The target is Protein aveugle from Entomobryomorpha (springtails), possibly one domain of it: MTMKMAILPGGGKEEASAAPSSSSYSSTSSNAKSPTSNKGTPTRPRPPALWTVNECKLWLGRHCGDLGVQYSELFHQNNVNGRALLRMNSVALERMGISNAVHRHEIWREIIKLKLKSDVLELRDLESQLASQK
The starting binder is an antibody Fv, heavy chain then light chain: VH: EVQLVESGGGLVQPGGSLRLSCAASGYTFNDYSYNWVRQAPGKGLEWVGRILPNIGYTQYSGKFKGRFTISADTSKNTAYLQMNSLRAEDTAVYYCARSYLVRYSRFDVWGQGTLVTVSS VL: DIQMTQSPSSLSASVGDRVTITCRSSQSNDNEYFENFVEWYQQKPGKAPKLLIYKTDTLESGVPSRFSGSGSGTDFTLTISSLQPEDFATYYCFQRFEDQFTFGQGTKVEIK

Here is the predicted structure of the unmutated complex.
């Protein structure tokens, strides 16, 4: 009775595509704490779809609290980058090794919130860009 | 009904060791992390470290590297702080606080604290 | 390491006063995808700390509504709208981030 909600397309394995190549842009090497904008004038932070494995791990610890700490190494071991993160659902989380349904649903809820926030910000960027082109 | 009770504090000479206990009751032990927070006389709160008993994960403030060890015994619903090579500056009241693993983690329940005095 | 700096270090106030305590995190987080959250704890002499506010602005169950929290980025505020006799205590802000858990140095609220 514990499973299952909707299944999103593309389980964890399907990100075997070249996702790393496109997401390898930028701030990887060492001490990147969170996805950052460039220095100087504020710029938009990188969208979650472009996050590295380490950036996703940091986000998990911040937004899923101690539950995120509990599973952060599992996400790292499975090479979950931003594209993989945004495609996660309860089934994918279970396949990865998260057997507790309450834990899966809590993590999945935070992922859904992240995706919605990313979509809202991108919509605002598009509307802003169109306004400046009049 | 929900309680944390620290014990094991006392007077110890510099260089000595003590083990503090944090006994939990009234809830499911493994649903929480256990955090040690200390307070030197007249000073503020200082986080020492924590354990997530369900997976055995420990984390420490870098200030205490190598001298303090946190463990838990799930069958006894108890977390421990082993303190070695004690120094005068380790004199403090040591608190245990729980933090829920799901939703927004926070220190919602604290023990009463146990006093550790390090002096010759 | 992250530093949490509270201001003021102490204050004197009368019953009924509005009291504001601020907390500043040394960690800059200008990233909309990573929210900084702080917690506020109250401590009376000889007692363990007590949680008041978590997630920056969420009141813990059983805490009076005269307490409120606000803030974003690096600057956070605890407000007591009408100080009561039982509110004379020391207040600590707290930030948890991944591998760093940090209390502010405390703000002592004393009777005038």
């Amino acid at each position: 009775m514990t499973m299952k909600m909707a299944i999103l397309p593309g389980g964890g394995k399907e990100e075997a595509s070249a996702a790393p190549s496109s997401s390898s842009y930028s701030s990887t090497s060492s001490n990147a704490k969170s996805p950052t904008s460039n220095k100087g004038t504020p710029t938009r932070p990188r969208p979650p779809a472009l996050w590295t494995v380490n950036e996703c791990k940091l986000w998990l610890g911040r937004h899923c609290g101690d539950l995120g700490v509990q599973y952060s190494e599992l996400f790292h071991q499975n090479n979950v980058n931003g594209r993989a993160l945004l495609r996660m659902n309860s089934v994918a989380l279970e396949r990865m090794g998260i057997s507790n349904a309450v834990h899966r649903h809590e993590i999945w809820r935070e992922i859904i919130k992240l995706k919605l926030k990313s979509d809202v910000l991108e919509l605002r960027d598009l509307e802003s860009q169109l306004a400046s082109q009049k | 009904e929900v309680q944390l009770v620290e014990s094991g504090g006392g007077l110890v000479q510099p260089g000595g060791s003590l083990r503090l206990s944090c006994a939990a009751s009234g809830y499911t032990f493994n649903d929480y992390s256990y955090n040690w927070v200390r307070q030197a006389p007249g000073k503020g709160l200082e986080w020492v470290g924590r354990i997530l008993p369900n997976i055995g994960y420990t984390q420490y403030s870098g200030k205490f590297k190598g001298r303090f060890t946190i463990s838990a015994d799930t069958s006894k619903n108890t977390a421990y702080l082993q303190m070695n090579s004690l120094r005068a500056e380790d004199t403090a009241v040591y608190y245990c606080a729980r933090s829920y693993l799901v939703r927004y983690s926070r220190f919602d329940v604290w023990g009463q604290g146990t006093l550790v005095t390090v002096s010759s | 390491d992250i530093q949490m700096t509270q201001s003021p270090s102490s204050l004197s106030a009368s019953v009924g006063d509005r009291v504001t305590i601020t907390c500043r995190s040394s960690q800059s987080n200008d990233n909309e995808y990573f929210e900084n959250f702080v917690e506020w704890y109250q401590q009376k002499p000889g007692k363990a700390p007590k949680l008041l506010i978590y997630k920056t602005d969420t009141l813990e169950s059983g805490v009076p509504s005269r307490f409120s929290g606000s803030g974003s980025g690096t600057d956070f505020t605890l407000t007591i709208s009408s100080l009561q006799p039982e509110d004379f205590a020391t207040y600590y802000c707290f930030q948890r981030f991944e591998d760093q858990f940090t209390f502010g140095q405390g703000t002592k609220v004393e009777i005038k």

Residues are numbered sequentially along each chain. The antibody sat on a mostly helical face of the target. Prolines P45 and P48, with L114 and L121, offered a greasy surface. R62, H63 and K117 lay close by, and D66 and E106 supplied negative charge. Light-chain Y33 settled among P45, P48, W51, L114 and L121, while heavy-chain R50 formed a salt bridge with D66. Every structure here, and every change in binding, was predicted by computer rather than measured, so whether any of these antibodies really binds is unknown. Each candidate was built on the best design so far, the parent.

The first candidate combined heavy-chain Y100S and Y104W with light-chain Y33G. The binder with these mutations was predicted to underperform the parent, which was kept. Y33 had filled the greasy surface, and Y104 had hydrogen-bonded to K113; none of the three replacements was placed reliably by the model. Glycine has no side chain to fill the space a tyrosine leaves, which may be part of the loss, though the mutations were not separated.

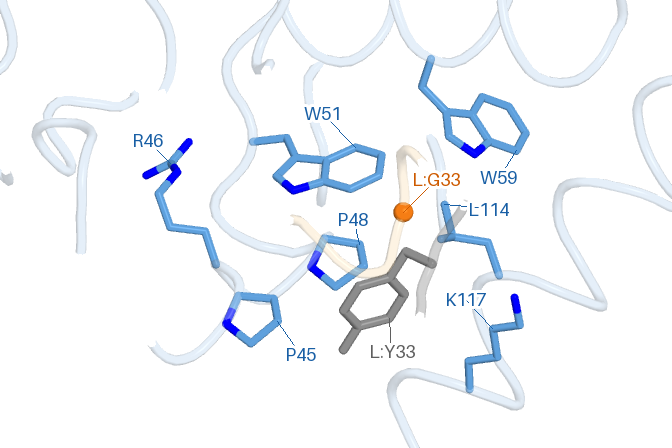
Light-chain Y33G near target residues P45, P48, W51, L114 and K117, with the old side chain in gray, the new one in orange and the target's residues in blue. The close-ups each come from a single predicted structure, whose polar contacts are dashed; a bond that most other predictions lack is treated as absent in the text.

Next came light-chain S28N alone. The way I see it, S28N was a non-event for predicted binding, and the parent stayed. Neither serine nor asparagine held a steady contact with the target. The antibody shifted a little, and heavy-chain S105 gained another hydrogen bond to D66, with no visible benefit.

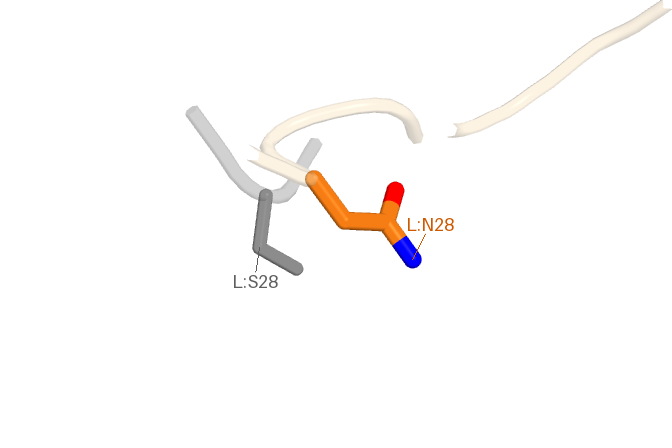
Light-chain S28N, with no target residue close enough to be drawn.

Light-chain F97W followed. Predicted binding by the F97W variant resembled that of the parent, so it was not carried forward. F97 lay against R62, and so did W97. Both are large aromatics, which probably explains why one could stand in for the other.

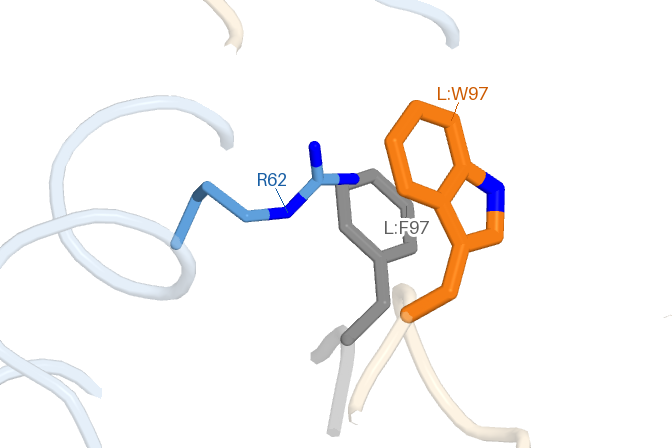
Light-chain F97W beside target residue R62.

Heavy-chain S105Y was then paired with light-chain Q95W. The binder with both was predicted to match the parent, which remained in place. S105 had hydrogen-bonded to the backbone of D66; Y105 rested against D66 instead. Position 95 made no steady contact before or after. The bulkier tyrosine may have offset the lost hydrogen bond with contact surface.

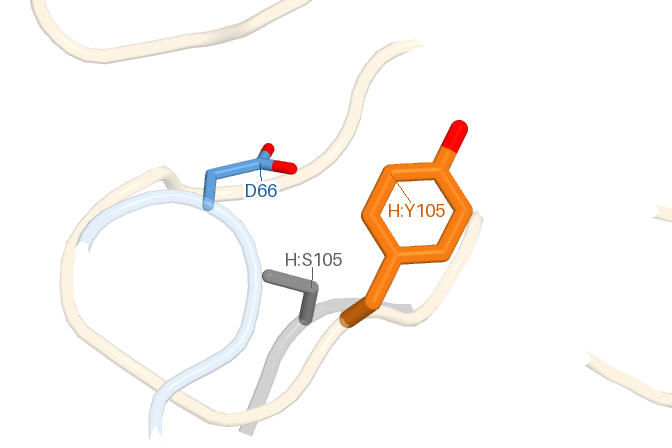
Heavy-chain S105Y beside target residue D66, with the old binder laid onto the new pose.

The next candidate joined heavy-chain S105T to light-chain Y33W and E98I. The way I see it, the trio was a loss for predicted binding, and the parent stood. W33 kept all of Y33's neighbors and added a hydrogen bond to the backbone of R46. T105 lay against D66 without the old hydrogen bond, and I98 left L58 for G61 and V69. These contacts don't clearly explain the drop, and no single mutation can be blamed.

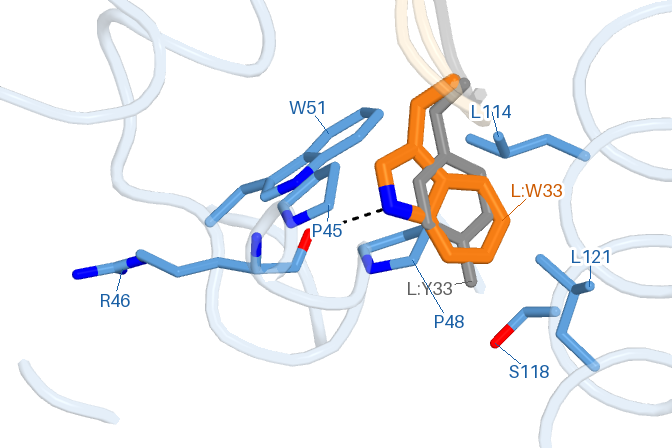
Light-chain Y33W among target residues P45, R46, P48, W51, L114, S118 and L121.

Heavy-chain Y100A and light-chain E35Y were tried together. Predicted binding by this variant surpassed that of the parent, so both mutations were carried forward. Position 100 barely reached D66 either way. E35 had held a salt bridge with K117, which tyrosine, being uncharged, could not keep; Y35 still touched H63 and kept its backbone hydrogen bond there. Elsewhere, light-chain E98 gained a salt bridge with R62, which may have compensated.

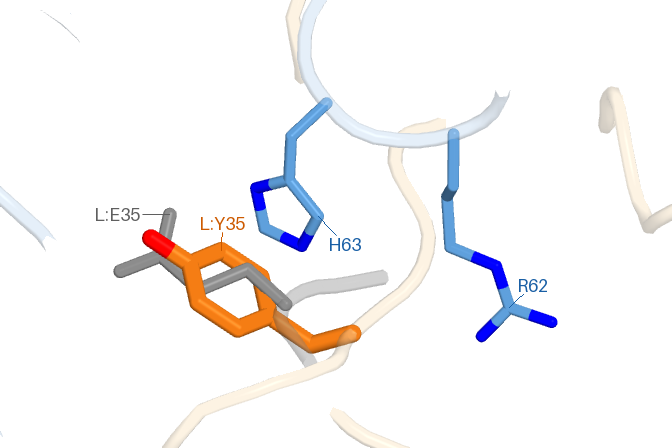
Light-chain E35Y near target residues R62 and H63, with the old binder laid onto the new pose.

On this new parent, heavy-chain V102I was combined with light-chain Y35W. The binder with both was predicted to match the parent, which was retained. Heavy-chain V102 had touched the target's L67 and V102; I102 touched the target's V102 and E106. W35 kept Y35's contacts with H63. Both swaps were conservative, greasy for greasy and aromatic for aromatic, which fits the small effect.

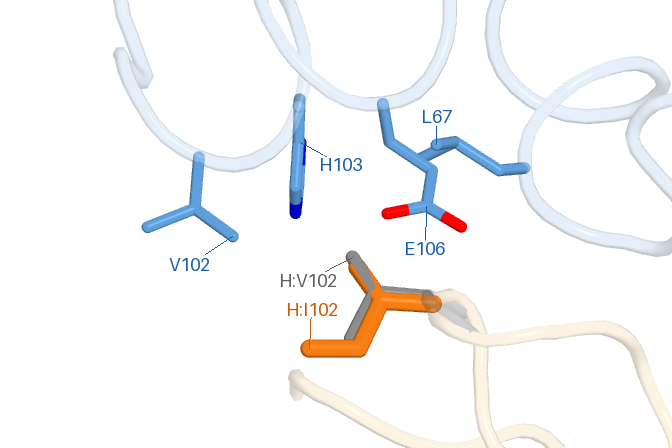
Heavy-chain V102I near target residues L67, V102, H103 and E106, with the old binder laid onto the new pose.

Heavy-chain Y104R came with light-chain F34Y. The way I see it, the pair was a loss for predicted binding, and the parent was kept. Y104 had lightly touched R62, H63 and E106, whereas R104 found no steady contact. Y34 stayed near L58 and W59 but exchanged R62 for W51. Placing a positive charge near R62 may have been unfavorable, though F34Y could share the blame.

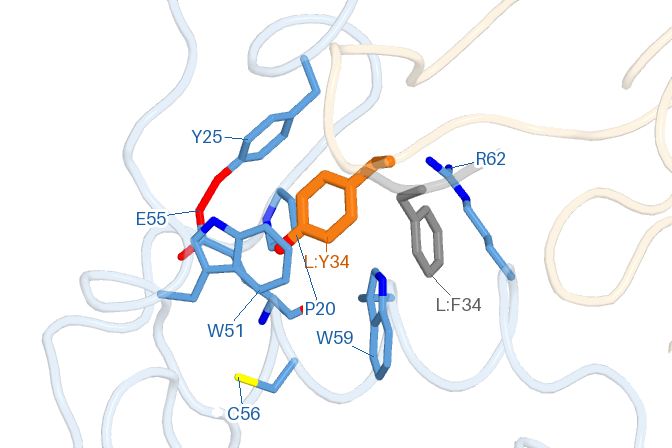
Light-chain F34Y near target residues W51, L58, W59 and R62.

Light-chain N31D was then joined to Y35E, which restored the starting glutamate. Predicted binding by this variant surpassed that of the parent, and the pair was carried forward. D31 leaned on P45 just as N31 had. E35 still touched H63, hydrogen-bonded through its backbone to R62, and recovered the salt bridge with K117. That opposite-charge pairing is a plausible contributor, but N31D's share is unknown.

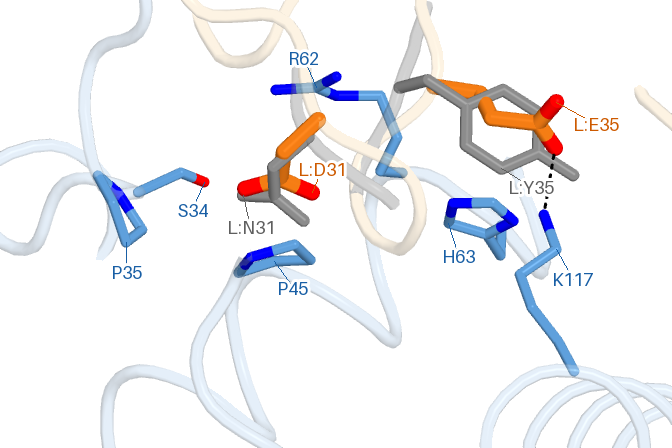
Light-chain Y35E and N31D near target residues P45, R62, H63 and K117, with the old binder laid onto the new pose.

Heavy-chain Y104K was combined with light-chain E98W and D99N. The binder with all three was predicted to underperform the parent by a wide margin, so the parent stayed. K104 lost Y104's light touch on R62 and H63. W98 still packed on L58 but, having no charge, gave up E98's salt bridge with R62, a likely part of the damage. N99 only grazed S29 on the target.

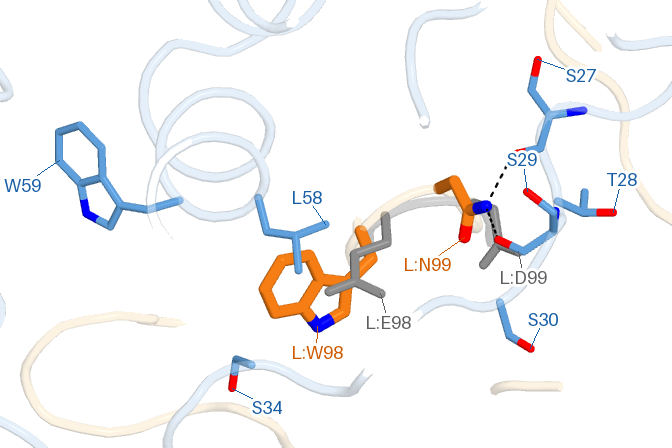
Light-chain E98W and D99N near target residues S29, L58 and W59.

Next, heavy-chain A100V was paired with light-chain E32T. The way I see it, this was a large loss for predicted binding, and neither mutation was kept. V100 still barely reached D66. E32 had rested on P45 and L121 and hydrogen-bonded through its backbone to K117; T32 only brushed K117. Threonine's smaller, uncharged side chain probably covered less of this surface. Heavy-chain S33 also lost its hydrogen bond to D66.

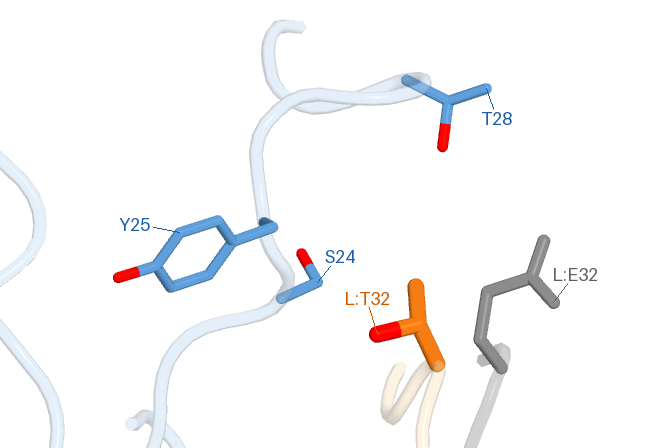
Light-chain E32T near target residues S24, Y25 and T28, with the old binder laid onto the new pose.

Light-chain S28N returned, alone again but on a different parent. Predicted binding by the S28N variant surpassed that of the parent this time, and it was carried forward. N28 itself still had no steady contact. Nearby, light-chain E32 now formed a salt bridge with K117, touched R44, and shared a backbone-to-backbone hydrogen bond with T43. The benefit may therefore have been indirect, although hydrogen bonds from heavy-chain S33 and S105 to D66 disappeared.

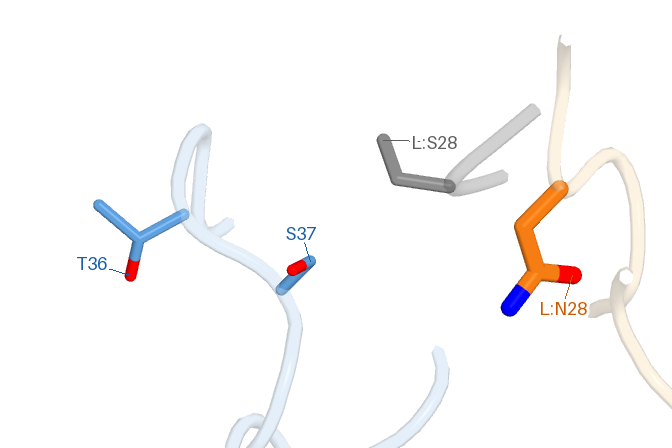
Light-chain S28N near target residues T36 and S37.

Heavy-chain L101P was tried with light-chain D30E and D99F. The binder with these mutations was predicted to underperform the parent by a wide margin, and the parent was kept. L101 had packed on D66, while P101 barely met L67. E30 lost D30's faint touch on T43. F99 gained contact with P9, G61 and V69, yet this did not rescue the design. Proline's smaller, stiffer side chain may have suited position 101 poorly.

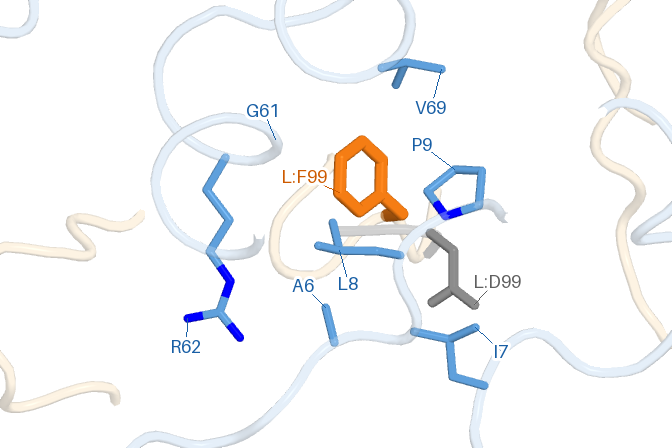
Light-chain D99F near target residues P9, G61 and V69, with the old binder laid onto the new pose.

Three heavy-chain mutations came next: Y34F, A100Y and L101F. The way I see it, the set was a gain for predicted binding, and all three were carried forward. Position 34 had no steady contact, and Y100, the starting residue restored, barely touched D66. F101 reached L67, V102 and E106 on the target and made a backbone-to-backbone hydrogen bond with D66. Its larger aromatic ring plausibly helped, but the trial did not isolate it.

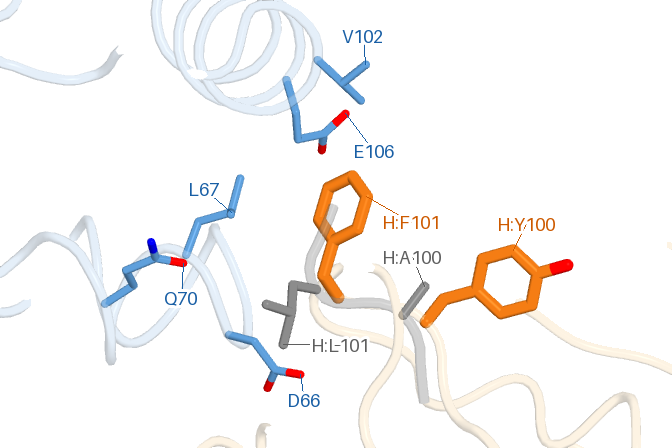
Heavy-chain L101F and A100Y near target residues D66, L67, Q70, V102 and E106.

The last candidate carried light-chain R96Q and F97Y. Predicted binding by this variant trailed that of the parent, which remained the best. R96 had formed a salt bridge with D66; uncharged Q96 could not, and had no steady contact. Y97 hydrogen-bonded to R62 where F97 had packed on it. Light-chain E98 also lost its salt bridge with R62. Losing charge pairs is a reasonable suspect, with the two mutations' shares unresolved.

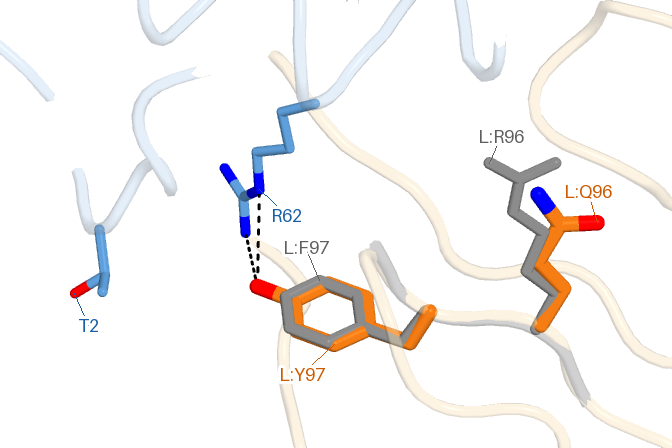
Light-chain F97Y and R96Q near target residues T2 and R62, with the old binder laid onto the new pose.

The best design overall was therefore the parent from the heavy-chain trio, predicted to bind far better than the start: VH: EVQLVESGGGLVQPGGSLRLSCAASGYTFNDYSFNWVRQAPGKGLEWVGRILPNIGYTQYSGKFKGRFTISADTSKNTAYLQMNSLRAEDTAVYYCARSYFVRYSRFDVWGQGTLVTVSS VL: DIQMTQSPSSLSASVGDRVTITCRSSQNNDDEYFENFVEWYQQKPGKAPKLLIYKTDTLESGVPSRFSGSGSGTDFTLTISSLQPEDFATYYCFQRFEDQFTFGQGTKVEIK

It differed from the starting antibody by heavy-chain Y34F and L101F and light-chain S28N and N31D.

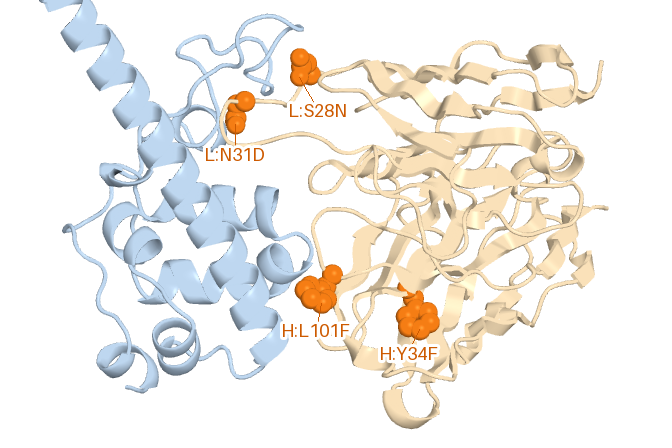
The whole final complex, with the target in pale blue, the binder in pale orange and the side chains that differ from the start as orange spheres.

What does this target want from a binder? The predictions favor charges matched to its own. D66 was met by arginines at heavy-chain 50 and light-chain 96, R62 by glutamate at light-chain 98, and K117 by glutamate at light-chain 32. Replacing the residue at 96, 98 or 32 always accompanied a loss, though never in isolation; R50 was never tested.

They also favor aromatic bulk in the right places. Light-chain Y33 covers the surface around P45, P48, L114 and L121, and neither glycine nor tryptophan came with an improvement there. Phenylalanine looks promising at heavy-chain 101, where proline accompanied a large loss. At light-chain 97, phenylalanine and tryptophan appeared interchangeable against R62.

Lysine or arginine at heavy-chain 104 is best avoided: both lost contact and came with poorer predictions, though always alongside other mutations. Light-chain 35 remains open, since tyrosine and glutamate each appeared in improved combinations. Finally, S28N was neutral on one parent and helpful on another, so a mutation's predicted value here can depend on the design around it.